# Minibinder design against a Pucciniales secreted protein

The target was a secreted protein from Pucciniales, the rust fungi.

Target sequence: MSFQVGKIYSLACLAALILSLPSSLKAGLEVKVFPNNKFCLVVPKYPNTKIGDSEYSGGTTVWCRRNITSQGSTGHFNDGFWTRANLSYPKMGVVQITGCINPYACDRLNPHDDGGQYDSNGGQSGSGNPAGSFCSPYGSYVQLIEPSARRACIRCCTNPADCDTSHDTQGCKAAIPGDYYGCE

Starting binder sequence: DARKRAAFREMFEKHKLPVTEEQLRTWSLDMLEFLFFERMGLSVDLKGGDGIDSDSYRAFEKEFKEAVARQ

All structures and effects on binding described here came from computer prediction, not from experiments.

## Round 1: F37D and E38A

Together, F37D and E38A were predicted to be very harmful. In the binder's third helix, F37 had rested against target P35 and Y89, while E38 lay against Y89 and hydrogen-bonded to target Y138. The variant could not be placed reliably on the target. Shortening both side chains probably uncovered these rings, though neither swap could be blamed alone. The starting design remained the incumbent.

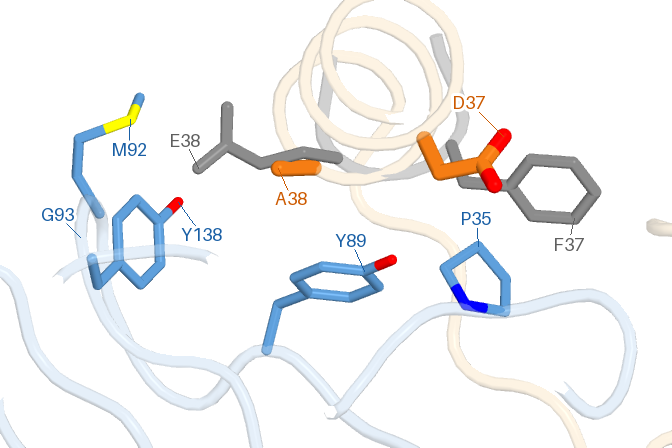
E38A and F37D near target P35, Y89 and Y138, with old side chains gray, new ones orange and target residues blue. Each close-up shows one of several predicted models, with close polar atoms joined by dashes; the discussion ignores those that don't recur across predictions.

## Round 2: L46F and K47G

With L46F and K47G, predicted affinity rose, and both swaps were carried forward. Binder L46, in the first strand, had paired backbones with target A85 and touched N37 and A85. Phenylalanine kept all this and also reached target W82 and I97. Loop position 47 only grazed the target as either residue, but binder G48 gained a backbone hydrogen bond with target T83. The larger ring may have filled a hydrophobic site better, or glycine may have freed the loop to extend the pairing.

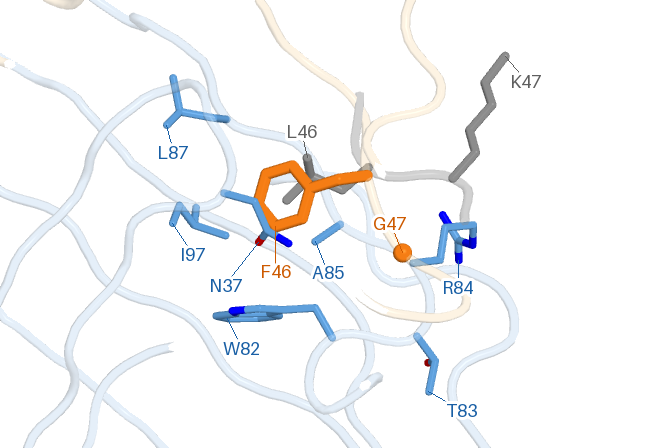
L46F and K47G beside target N37, W82, T83, A85 and I97.

## Round 3: F34Y, L42F and I52A

Computed binding went down sharply for F34Y, L42F and I52A. Binder F34, in the third helix, had nestled among the target's own F34, P35, Y89, V95, P137 and Y138. In the binder's loops, L42 had just brushed target Y89, and I52 had leaned on target N36 and N37. No trustworthy complex emerged, leaving crowding at 34 or 42 and lost packing at 52 as possible causes. The incumbent stayed.

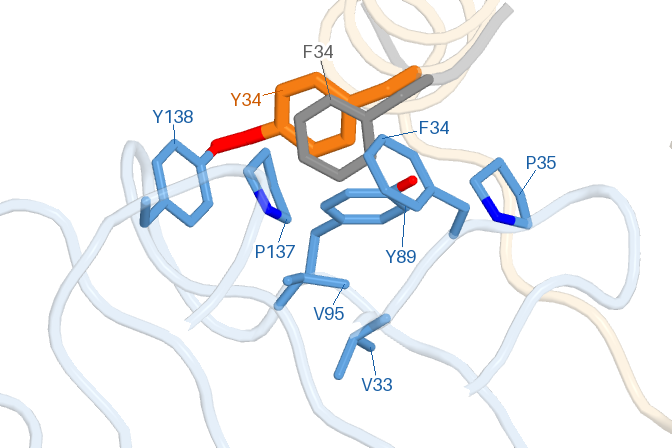
F34Y among target F34, P35, Y89, V95, P137 and Y138.

## Round 4: S43T

S43T was predicted to be helpful and joined the incumbent. Both residues sat against target S88, from the loop just before the binder's strand. Elsewhere, binder E33 settled against target N36, V44 reached target P35, and the L42 backbone hydrogen-bonded to target Y89. Binder F46 lost touch with target N37, and Y57 lost its hydrogen bond to N36. Branched threonine favors extended backbones, so it may have steadied the start of the strand.

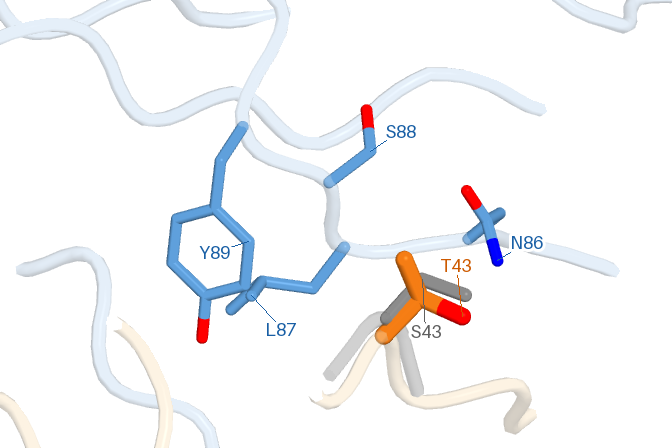
S43T next to target N86, L87, S88 and Y89.

## Round 5: K16E

The predicted effect of K16E was negative, and it was dropped. Neither residue at this binder loop position made lasting contact with the target. Binder D50 nevertheless lost its salt bridge to target R66 and its backbone hydrogen bond to N37. The charge reversal may have acted through the binder's fold or overall charge, but no direct contact explained it.

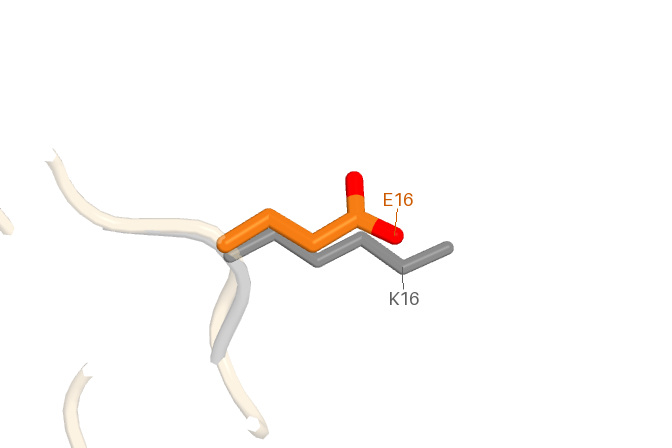
K16E, with no target residue near enough to be drawn.

## Round 6: F46Y

Predicted affinity fell steeply with F46Y, so phenylalanine stayed. Tyrosine preserved the binder strand's contacts with target W82, A85 and I97, added N37, F39 and L87, and hydrogen-bonded to the backbone of target F34. However, binder G48 lost a backbone bond to target W82, and binder D30 and E33 drew away from target K38 and N36. Accommodating the hydroxyl probably shifted the binder at a cost the added contacts could not repay.

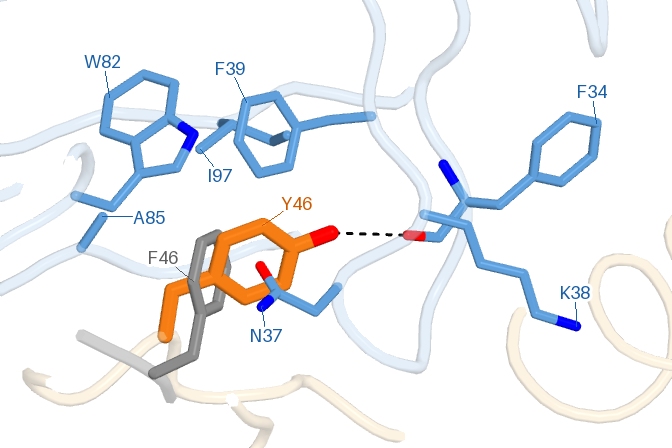
F46Y surrounded by target F34, N37, F39, W82, A85 and I97.

## Round 7: F37L

F37L was predicted to be strongly harmful and was discarded. Leucine still met target P35 from the binder's helix, but nearby D30 and E33 no longer pressed against target K38 and N36. Aromatic faces stack well on proline, so a flat ring may have seated the helix better than a branched aliphatic side chain.

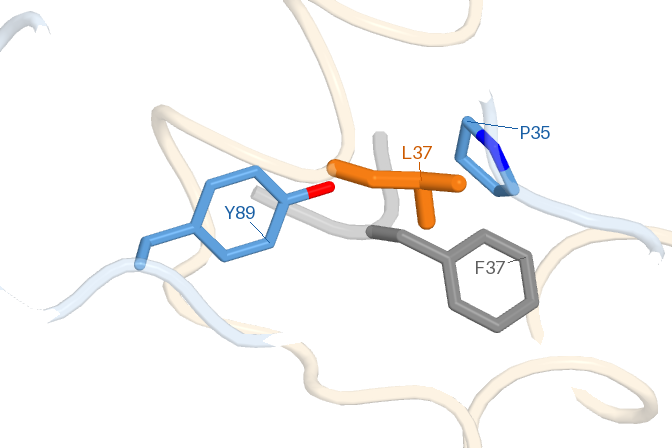
F37L beside target P35 and Y89.

## Round 8: F34Y and D50E

Combining F34Y with D50E sent computed binding far down, and neither was kept. Binder Y34 gained a hydrogen bond to target Y138 but left P35. In the binder's loop, D50 had formed a salt bridge with target R66 and backbone hydrogen bonds to N37 and R65. The longer glutamate moved the salt bridge to R65, lost the backbone bond there and reached the backbone of target G80, still close to the like-charged D79. Either side chain may have been too long for its site.

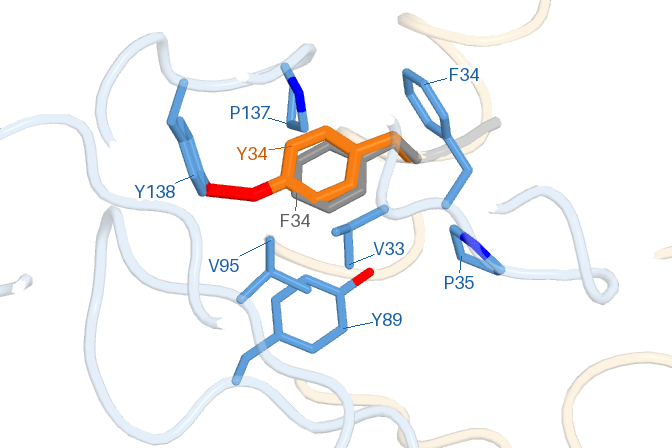
F34Y near target F34, P35, Y89, V95 and Y138.

## Round 9: V44F

V44F had a large negative predicted effect, so valine was retained. In the binder's strand, both residues touched target P35 and paired backbones with L87, and phenylalanine also lay against L87. Meanwhile, binder D30 lost its salt bridge to target K38, and M31 parted from target F34. The bulky ring probably levered that end of the helix off the target.

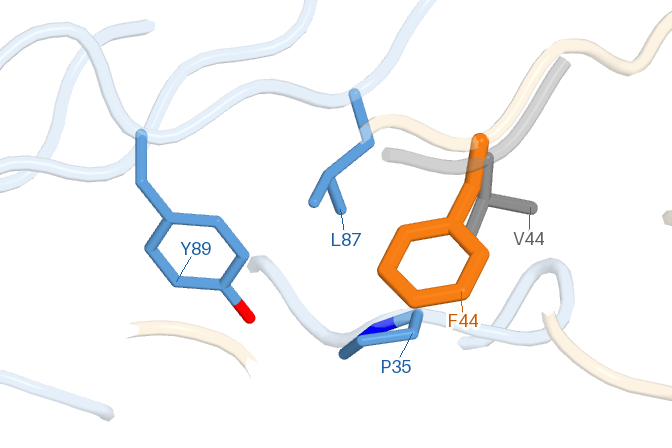
V44F beside target P35, L87 and Y89.

## Round 10: F34M, T43Q and D50A

The trio F34M, T43Q and D50A was predicted to be harmless but no real gain, and the incumbent stood. Binder M34 kept much of the ring's packing, though not against target Y89 or V95, and its backbone hydrogen-bonded to Y89. Binder Q43 stayed against target S88 and added a hydrogen bond to N86, while A50 gave up the aspartate's contacts. Gains may have offset losses, but neither a ring at 34 nor the salt bridge at 50 appeared indispensable.

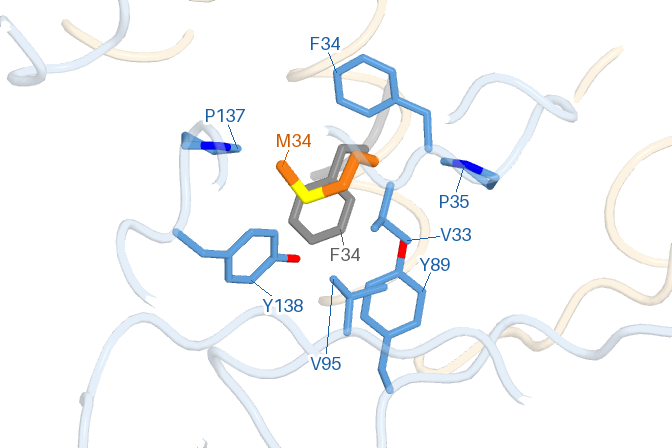
F34M among target F34, P35, Y89, V95, P137 and Y138.

## Round 11: E38D, L42V and D50Y

Predicted affinity fell heavily under E38D, L42V and D50Y, and all were rejected. Binder E38 had lain against target Y89, the L42 backbone had bonded to the same tyrosine, and D50 had engaged target R65 and R66. The variant's position was too uncertain to assign contacts. A shorter reach toward Y89 or a bulky ring beside the arginines could have been responsible.

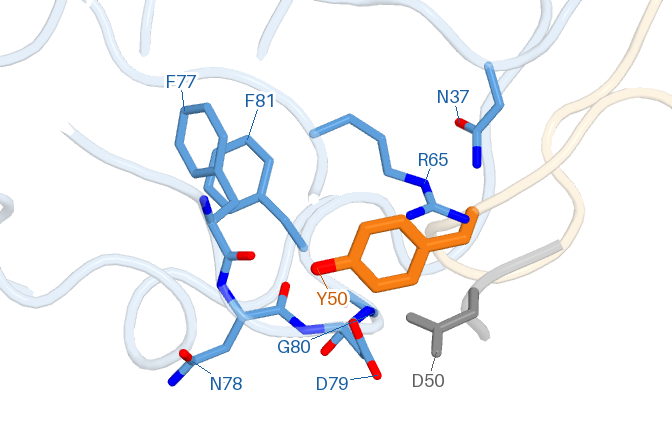
D50Y laid onto the earlier design's pose, near target N37, R65, D79 and G80.

## Round 12: M31W, E38K and D50P

M31W, E38K and D50P were together predicted to be severely harmful, and the incumbent was unchanged. Binder M31, in the third helix, had fitted against target F34 and P137, with E38 on target Y89 and D50 near the target's arginines. No dependable binding mode was found. Tryptophan added bulk, lysine reversed a charge, and proline constrained the loop and removed a backbone NH, any of which might have mattered.

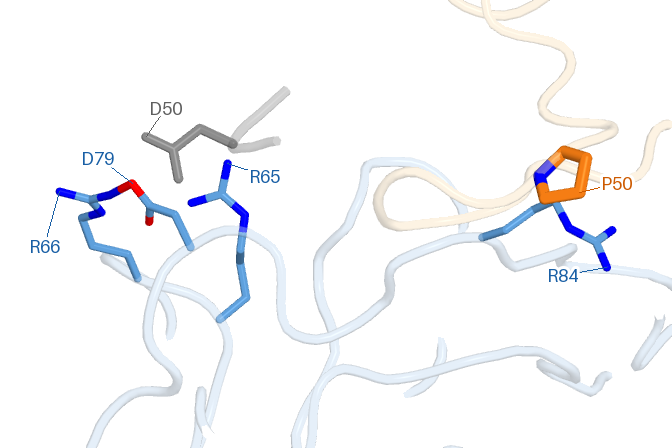
D50P laid onto the earlier design's pose, near target R65, R66, D79 and R84.

## Round 13: E33A

Computed binding went down markedly with E33A, which was not kept. From the binder's helix, E33 had lain along target N36 and hydrogen-bonded to it, whereas alanine only skimmed target P35. Binder D50 also lost its salt bridge to target R66. The exposed asparagine seemed to favor a long, polar partner.

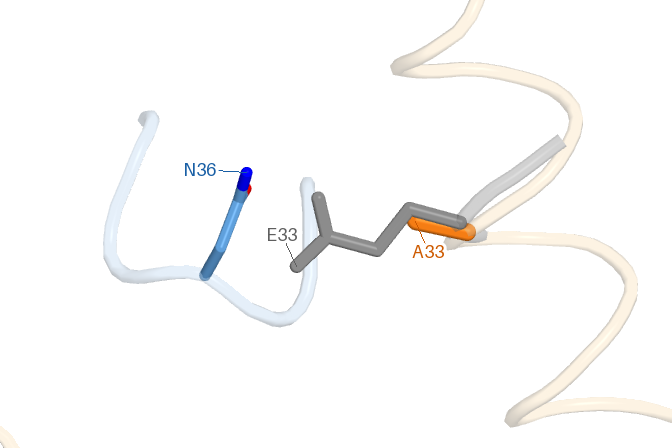
E33A next to target N36.

## Round 14: F46N

For F46N, the predicted effect was strongly negative, and F46 remained. Asparagine maintained the backbone pairing with target A85 but lost the side-chain contacts with W82, A85 and I97. Neighboring binder D45 also lost its hydrogen bond to target N86. Taken with the tyrosine result, this suggested that the site preferred a large side chain without polar groups.

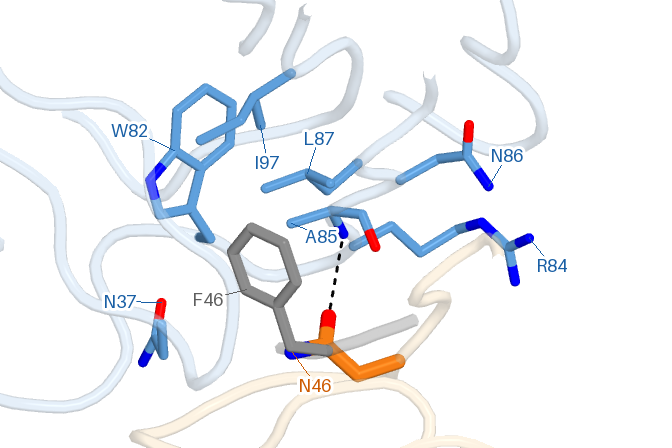
F46N near target N37, W82, A85, L87 and I97.

## Round 15: T43M, V44N and D45T

Swapping in T43M, V44N and D45T made predicted affinity fall a long way, and the incumbent held. Along the binder's strand and the loop before it, M43 still touched target S88, T45 still hydrogen-bonded to N86, and N44 kept the contacts with P35 and L87 while adding a bond to the N36 backbone. Binder D30 and E33 lost their packing against target K38 and N36. Replacing a strand-favoring, nonpolar valine with asparagine was a plausible cause, but it was not tested alone.

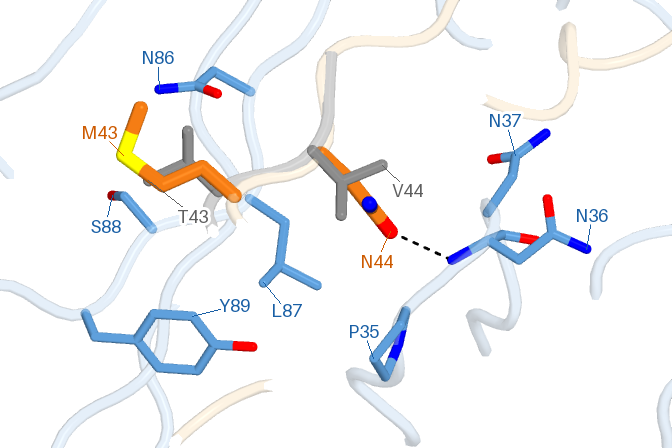
V44N and T43M near target P35, N36, L87 and S88.

## Round 16: M31E, F34Y and F46E

M31E, F34Y and F46E were predicted to be highly harmful as a set, and none was adopted. Binder M31 and F34 had covered the patch around target F34 and P137, while F46 had reached target W82 and I97. The variant had no convincing placement. Adding charge to both hydrophobic sites was probably costly, although tyrosine at 34 may also have contributed.

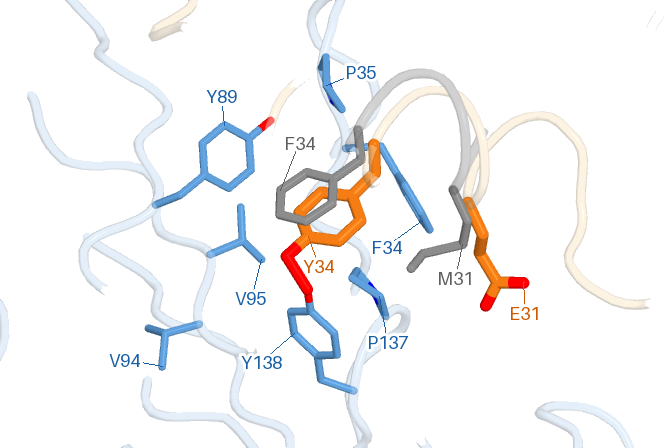
F34Y and M31E facing target F34, P35, Y89, P137 and Y138.

## Round 17: D1N, S28T and F34D

With D1N, S28T and F34D, computed binding went up, and the variant became the incumbent. Binder loop positions 1 and 28 had no stable target contact before or after. Binder D34 gave up target V95 and P137 but stayed against F34, P35, Y89 and Y138, and hydrogen-bonded to both tyrosines. Binder W27, M31 and F37 gained contact with target P137, S136 and Y89, respectively, while F46 left target W82 and I97.

A short carboxylate may have satisfied the tyrosine hydroxyls while letting the helix settle closer, though the other swaps could share the credit. The bond from the binder's L42 backbone to Y89 vanished here, as in many poorer variants, so its loss was no guide to outcome.

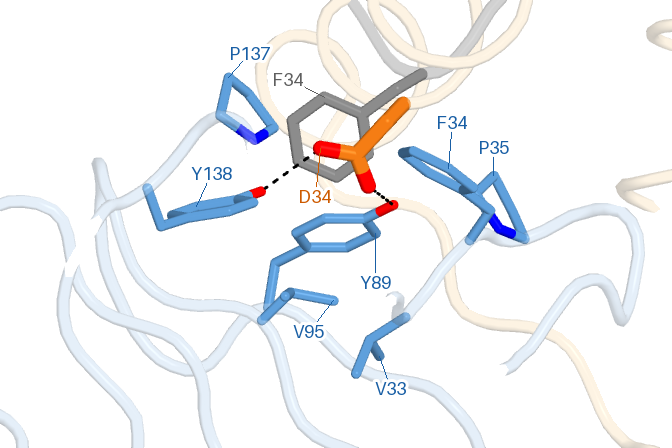
F34D among target F34, P35, Y89 and Y138.

## The resulting design

The round 17 design was the best overall, carrying D1N, S28T, F34D, S43T, L46F and K47G. Its predicted affinity was far above that of the start, and its interface was modelled with confidence.

Final binder sequence: NARKRAAFREMFEKHKLPVTEEQLRTWTLDMLEDLFFERMGLTVDFGGGDGIDSDSYRAFEKEFKEAVARQ

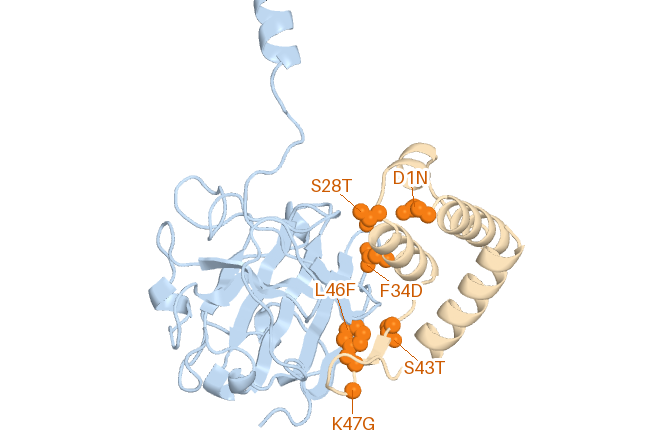
The final complex, with the target pale blue, the binder pale orange and side chains that differ from the start as orange spheres.

## What the predictions favored for this target

The predictions favored a binder strand paired with target A85 and L87, alongside a helix covering target F34, P35, Y89, P137 and Y138. Around the strand, they preferred threonine at binder 43, compact valine at 44 and phenylalanine at 46, which ended up against target P35, N37, A85 and L87. In the helix, they favored an aromatic ring at binder 37 over target P35 and a long polar side chain at 33 beside target N36. Binder D30 at target K38, M31 at P137 and E38 at Y89 completed this face, though none was tested alone.

Binder 34 accepted phenylalanine, methionine or aspartate, with aspartate bonding to the target's tyrosines in the best design. The salt bridge from binder D50 to target R66 appeared negotiable.

The predictions argued against extra bulk at binder 44, polar groups at 46, leucine at 37, alanine at 33 and glutamate at the distant position 16. Tyrosine at 34 also appeared only in much poorer variants, always alongside other swaps. New contacts at a swapped residue were often not enough when the helix loosened from target N36 and K38.